# Reshaping a minibinder against an SCP domain protein

The target was an SCP domain-containing protein from Euthyneura: MGCFKSKPAKSAKGETSIKDFRNQTLKAHNERRKKHGVPALKLSSDLNNYAQQWADNLAKTGNIKHSDCTLKGAKIGENIASKWSSDGAVYTGEEVTEQWYREISKHNYSAESSTGSGHFTQVVWKESKQLGVGRAKDSTGKLIVVASYRPPGNVIGTFTKNVFPPK

The starting design was a 69-residue minibinder: DYYKFLKAKQYKLKGRTYIVEVYFDKRTGKYVIDLYNKDDIPLGVAEVDKKKDVDRESKKLVEYWSKNQ

The site had two neighbouring parts. A target helix carrying Glu98, Gln99, Arg102, Glu103, Ser105 and Lys106 presented a mixed set of charges to the binder's sheet. Beside it, a target strand running from Ile80 to Trp84, together with a loop around Ile64, met the binder's fourth strand and helix.

Every structure here is a computed model, and every verdict on binding comes from a prediction, not a measurement. Each variant was made from the best design so far, the incumbent, and compared with it. All mutations were in the binder.

## 1. Asp49Arg

Asp49 sat in a binder loop with no steady hold on the target. Reversing its charge left expected binding about the same. The arginine found no lasting partner either, which probably explains the indifference, and the starting design stayed the incumbent.

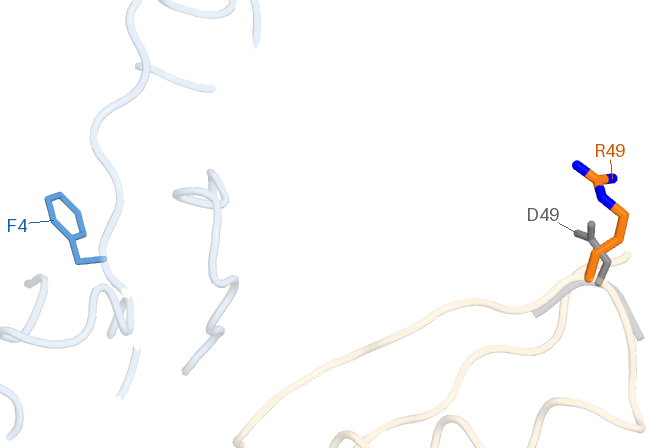
Asp49Arg, with the old side chain in gray, the new one in orange and target Phe4 in blue. In every panel, a dashed line is a polar contact in that particular model; the discussion ignores those that don't recur across predictions.

## 2. Tyr23Phe

On the second strand, Tyr23 rested against target Arg102, Ser105 and Lys106. Without its hydroxyl, the design was expected to be a comparable binder, and the mutation was not kept. Phenylalanine lost Ser105 but still lay against Arg102 and Lys106, suggesting that the ring did most of the work.

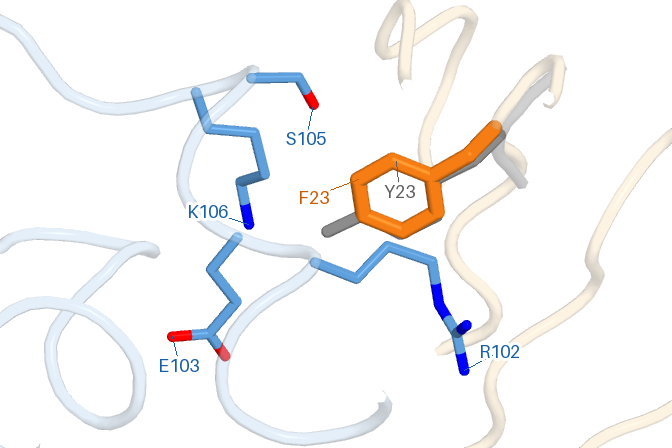
Tyr23Phe beside target Arg102, Glu103, Ser105 and Lys106.

## 3. Asn37Phe

Asn37, on the third strand, hydrogen bonded to the backbone of target Ile64. The phenylalanine variant was expected to be a weaker binder. It could not be placed reliably on the target, so its contacts are unknown, though a phenyl ring cannot supply an amide's hydrogen bond.

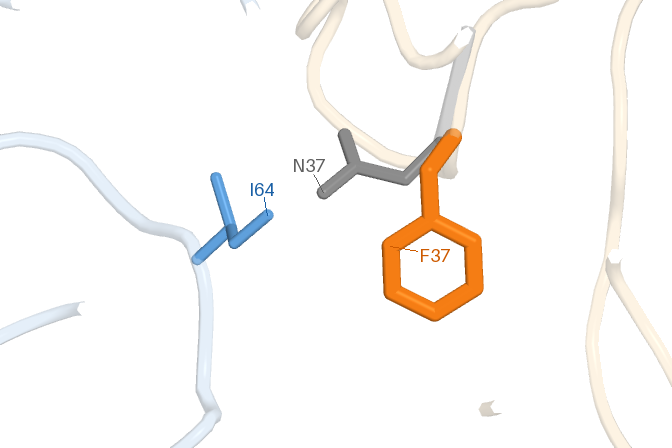
Asn37Phe with target Ile64.

## 4. Arg56Tyr

Arg56 lay in the binder's helix and made no consistent contact with the target. Predicted binding hardly moved with tyrosine there, and the incumbent stood. The new ring also stayed out of the interface, so it presumably had little to gain or lose.

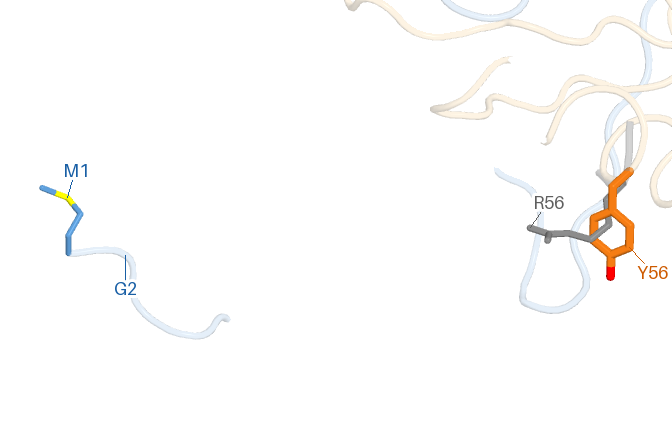
Arg56Tyr, shown with target Met1 and Gly2.

## 5. Glu47Thr

Glu47 belonged to the fourth strand, beyond the stretch that engaged the target. This variant was expected to bind about as well as the incumbent and was set aside. Threonine generally suits strands, but it formed no stable contact across the interface.

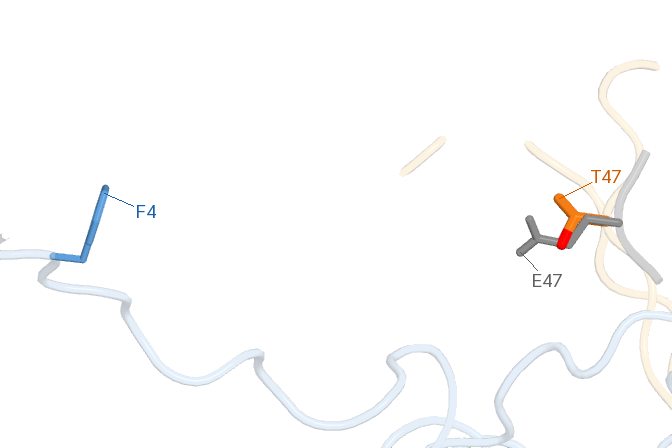
Glu47Thr, shown with target Phe4.

## 6. Tyr3Glu

Tyr3, on the first strand, both leaned on and hydrogen bonded to target Glu98 and Arg102. Glutamate gave what was expected to be a weaker binder. No trustworthy bound arrangement emerged. A carboxylate might have paired with Arg102, but losing the ring and bringing negative charge toward Glu98 plausibly cost more.

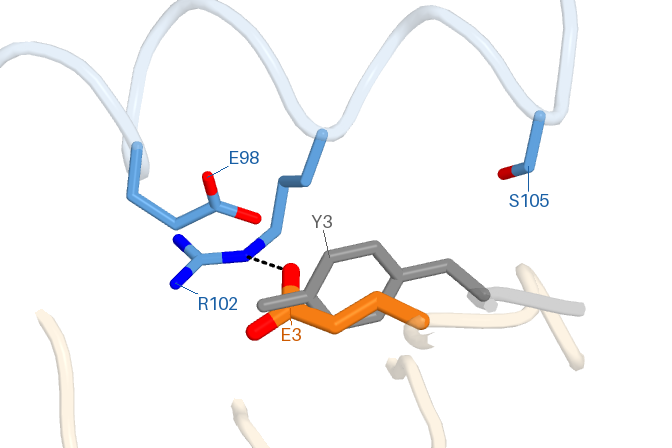
Tyr3Glu with target Glu98, Arg102 and Ser105.

## 7. Ile41Phe

From the fourth strand, Ile41 nestled among target Ile64, Lys65, His66 and Ile80. With the larger side chain, the design was expected to be a weaker binder. Phenylalanine reached the same residues, but binder Tyr36 lost its contact with target His119, and binder Asn37 lost its bond to the Ile64 backbone. The ring may have fitted only by shifting its neighbours.

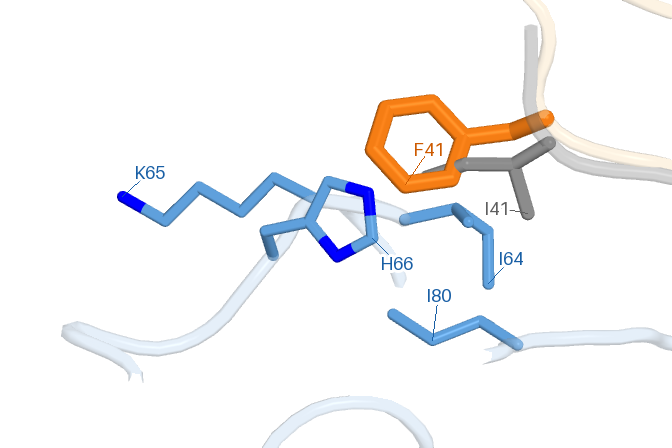
Ile41Phe among target Ile64, Lys65, His66 and Ile80.

## 8. Asn37Ile

This mutation put a branched hydrocarbon in place of the amide that bonded to the backbone of target Ile64. The result was expected to be a much weaker binder. Its position on the target was uncertain. Like phenylalanine, isoleucine has no polar side-chain group, which points to the missing hydrogen bond as a shared cause.

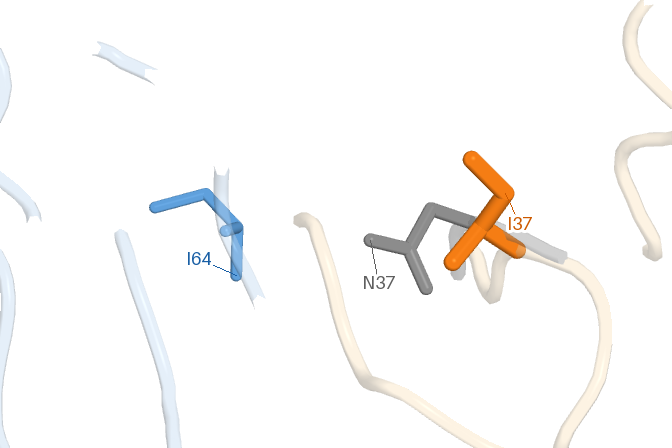
Asn37Ile with target Ile64.

## 9. Tyr3Arg

Here a positive charge replaced the tyrosine that lay across target Glu98 and Arg102. Expected binding was far weaker, and the modelling settled on no dependable complex. Repulsion from Arg102 may have contributed, but since both charges had now fared poorly, loss of the tyrosine's packing and bonding was the simpler inference.

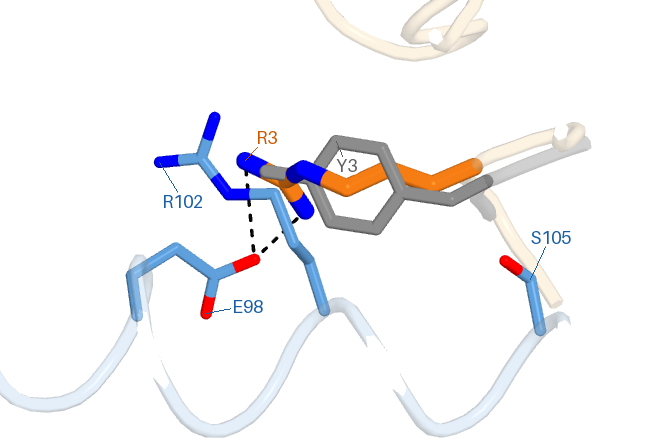
Tyr3Arg with target Glu98, Arg102 and Ser105.

## 10. Tyr36Lys

Tyr36, on the third strand, sat against target His119. The lysine variant was expected to be a much stronger binder and became the incumbent.

Lys36 traded that contact for a salt bridge with target Glu103. In the starting design, Glu103 had faced two binder acids, Glu21 and Asp40, so a positive charge probably eased an unfavourable cluster. That apparently outweighed having target Lys106 nearby.

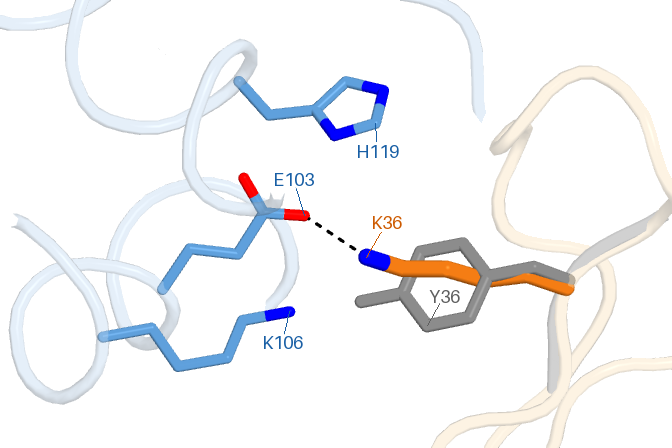
Tyr36Lys with target Glu103, Lys106 and His119.

## 11. Asn37Phe

With Lys36 in place, binder Asn37 still held the backbone of target Ile64. Against the new incumbent, the phenylalanine variant was expected to be a much weaker binder. The ring only grazed Ile64, seemingly offering little packing in exchange for the hydrogen bond.

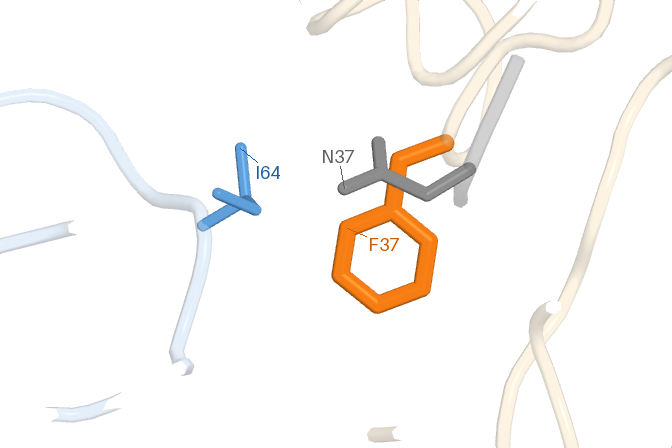
Asn37Phe, shown beside target Ile64.

## 12. Pro42Phe

Pro42, on the fourth strand, touched target Ala81, Gln99 and His119, while its backbone paired with that of target Ser82. Phenylalanine was expected to make a stronger binder and was carried forward with Lys36.

The ring kept those contacts and extended to target Trp100 and Glu103, and the backbone gained a further hydrogen bond to Ser82. Fuller packing and the backbone NH that proline lacks could both have helped, even though binder Phe5 stopped resting on target Ser105.

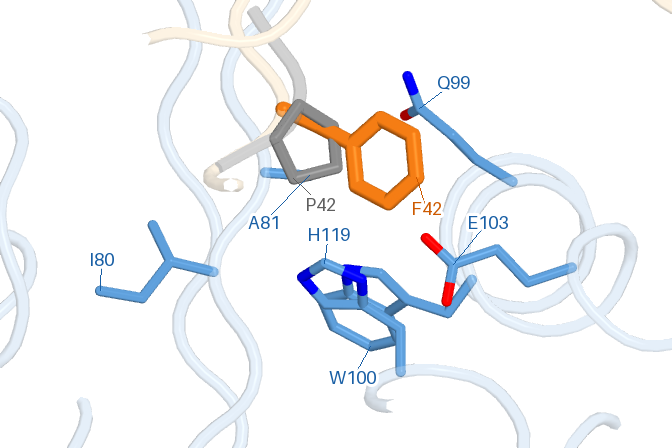
Pro42Phe among target Ile80, Ala81, Gln99, Trp100, Glu103 and His119.

## 13. Asp40Arg

Asp40, also on the fourth strand, made a backbone hydrogen bond to target His119 but lay near the like charge of target Glu103. The arginine variant was expected to be a weaker binder. It lost the His119 bond, formed no salt bridge with Glu103 and came close to target Lys106, apparently swapping one repulsion for another.

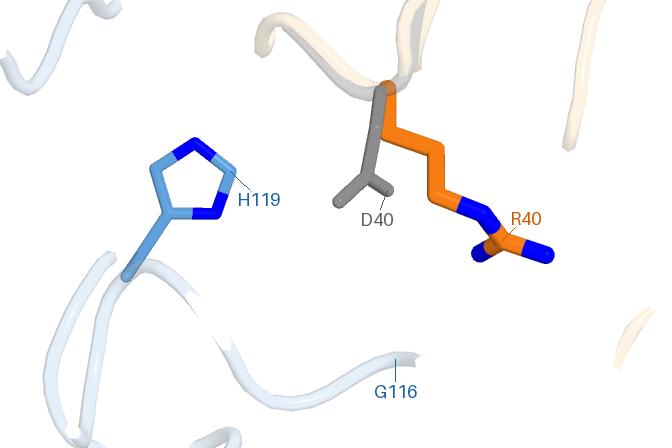
Asp40Arg with target Gly116 and His119.

## 14. Tyr2Arg + Tyr64Val + Ser66Asn

In the incumbent, neither Tyr2 in the binder's opening loop nor Ser66 in its helix had a steady target partner, while helix residue Tyr64 lay against target Trp84. The triple variant was expected to be a stronger binder, and all three mutations were kept.

Arg2 formed a salt bridge with target Glu98, as binder Arg27 lost its own. Val64 still met Trp84, and Asn66 stayed clear of the target. The new bridge is a plausible contributor, but no variant separated the three.

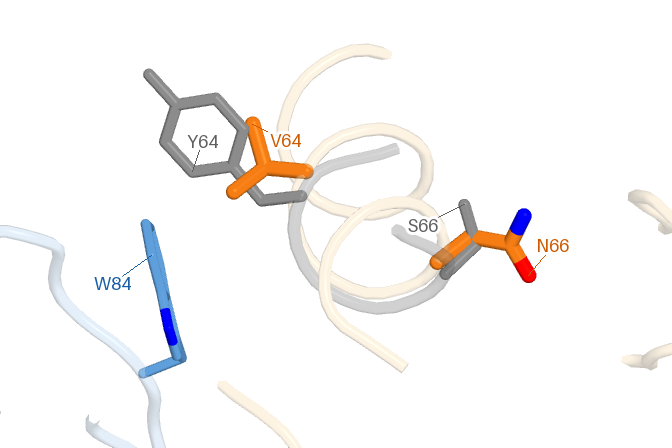
Tyr64Val + Ser66Asn with target Trp84.

## 15. Arg27Lys + Ile41Gly + Leu43Glu

Loop residue Arg27 no longer engaged the target. On the fourth strand, Ile41 filled the space among target Ile64, Lys65, His66 and Ile80, and Leu43 also touched Ile64. Together, the mutations were expected to give a much weaker binder.

Lys27 had no regular partner, Gly41 merely brushed Ile64, and Glu43 set a charged side chain against that same nonpolar residue. Stripping the hydrophobic patch was the likely cause, though the blame cannot be divided.

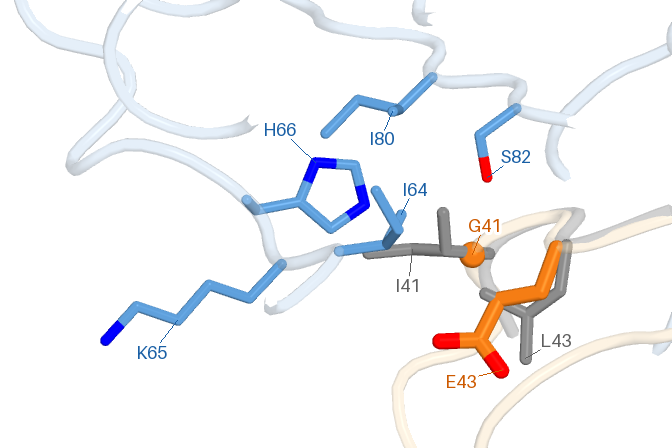
Ile41Gly + Leu43Glu with target Ile64, Lys65, His66, Ile80 and Ser82.

## 16. Tyr23Phe

By now Tyr23 rested on just Arg102 and Lys106 of the target. Removing its hydroxyl again made no appreciable difference to expected binding, and tyrosine stayed. Phenylalanine preserved both contacts, supporting the idea that the hydroxyl was dispensable.

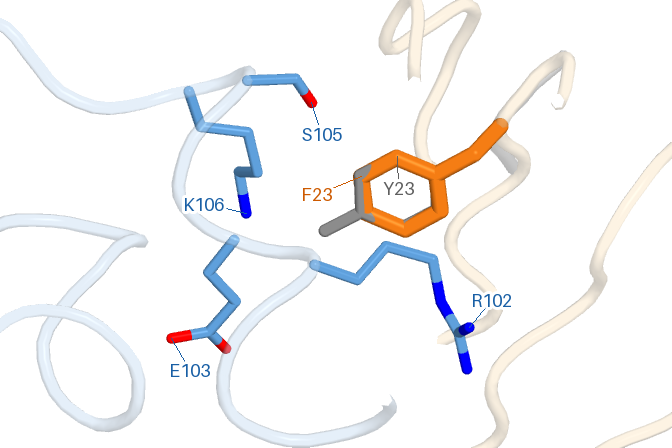
Tyr23Phe with target Arg102, Glu103, Ser105 and Lys106.

## 17. Gly44Tyr

Gly44, on the fourth strand, paired backbone to backbone with target Ser82. Given a tyrosine there, the design was expected to be a far weaker binder.

Tyr44 lay against target Trp84 and bonded to its backbone, but the Ser82 pairing vanished. Binder Val64 also lost Trp84, while binder Tyr3 and Asp34 lost hydrogen bonds to target Glu98 and Gln99, respectively. Such scattered losses suggest that the bulk pushed the binder out of position.

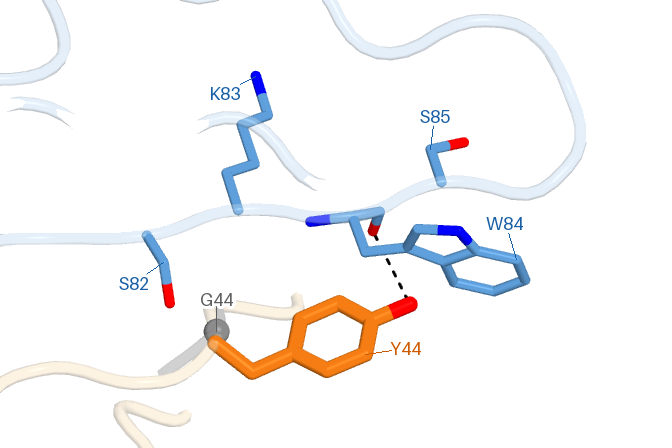
Gly44Tyr along target Ser82, Lys83, Trp84 and Ser85.

## 18. Asp34Tyr

From the third strand, Asp34 formed a salt bridge with target Arg102 and a hydrogen bond with target Gln99. Predicted binding was much weaker with tyrosine. The ring touched both residues and hydrogen bonded to Arg102, but neutral contacts seemed a poor substitute for the charge pair and the Gln99 bond.

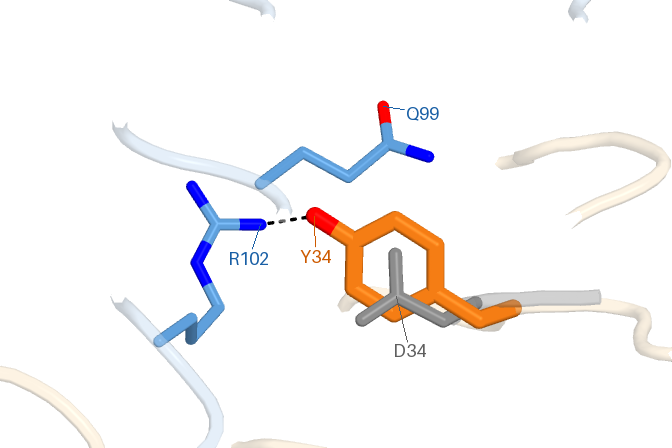
Asp34Tyr with target Gln99 and Arg102.

## 19. Lys4Glu + Asp34Asn + Asn68Gln

Lys4, on the first strand, only skimmed target Ser105. Asp34 held target Gln99 and Arg102, and helix residue Asn68 rested on target Trp84. This combination was expected to be a weaker binder.

Glu4 and Gln68 made much the same contacts as their predecessors. Asn34 hydrogen bonded to Arg102 but lacked the salt bridge and the Gln99 bond. That loss fits the Asp34Tyr result, although the other mutations may have played a part.

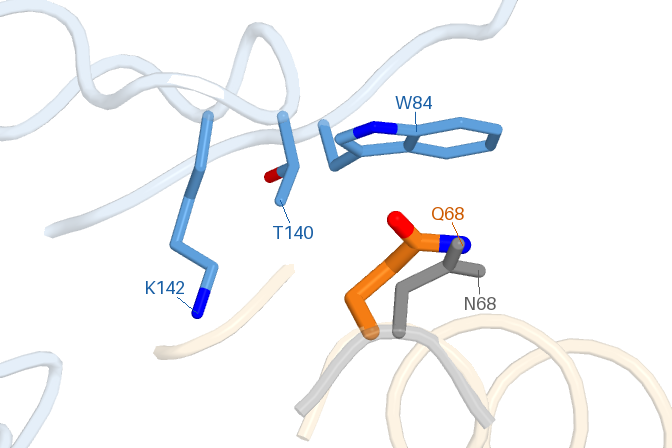
Asn68Gln with target Trp84, Thr140 and Lys142.

## What this target wants from a binder

The best design was variant 14, carrying Tyr2Arg + Tyr36Lys + Pro42Phe + Tyr64Val + Ser66Asn. It had a confidently modelled interface and was expected to be a much stronger binder than the starting design.

Its sequence was: DRYKFLKAKQYKLKGRTYIVEVYFDKRTGKYVIDLKNKDDIFLGVAEVDKKKDVDRESKKLVEVWNKNQ

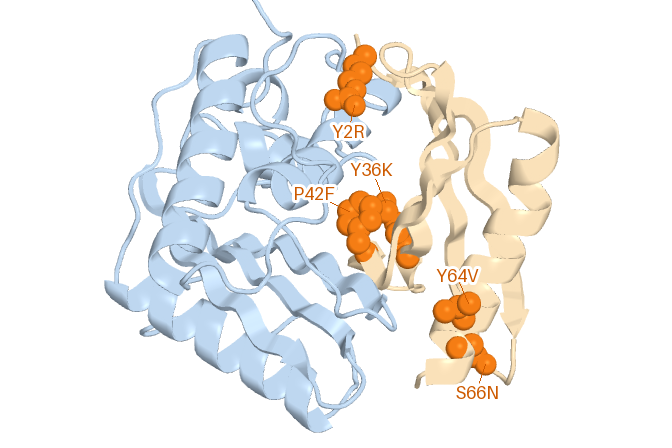
The final complex, with the target in pale blue, the binder in pale orange and side chains that differ from the start as orange spheres.

Along the target's charged helix, the predictions favoured precisely placed opposite charges: binder Lys36 for target Glu103, and binder Asp34 for target Arg102. Binder Arg2 paired with target Glu98, though its own worth was never isolated. Aromatic rings suited the long side chains of this helix, with tyrosine preferred over either charge at binder position 3, and tyrosine or phenylalanine serving about equally at 23.

Toward the target's strand and loop, they favoured backbone pairing and hydrophobic side chains of matching size. Binder position 42 benefited from a phenylalanine reaching target Trp100, whereas 41 did better with isoleucine. The preferred design kept a small polar Asn37 for the backbone of target Ile64, a bare Gly44 beside target Ser82, and its own Val64, Trp65 and Asn68 around target Trp84.

The predictions argued against hydrophobic replacements at binder position 37, aromatic bulk at 41 or 44, arginine at 40, losing the acid at 34, and removing the hydrophobic pair at 41 and 43. Mutations at 47, 49 and 56, which had no steady part in the interface, made little predicted difference.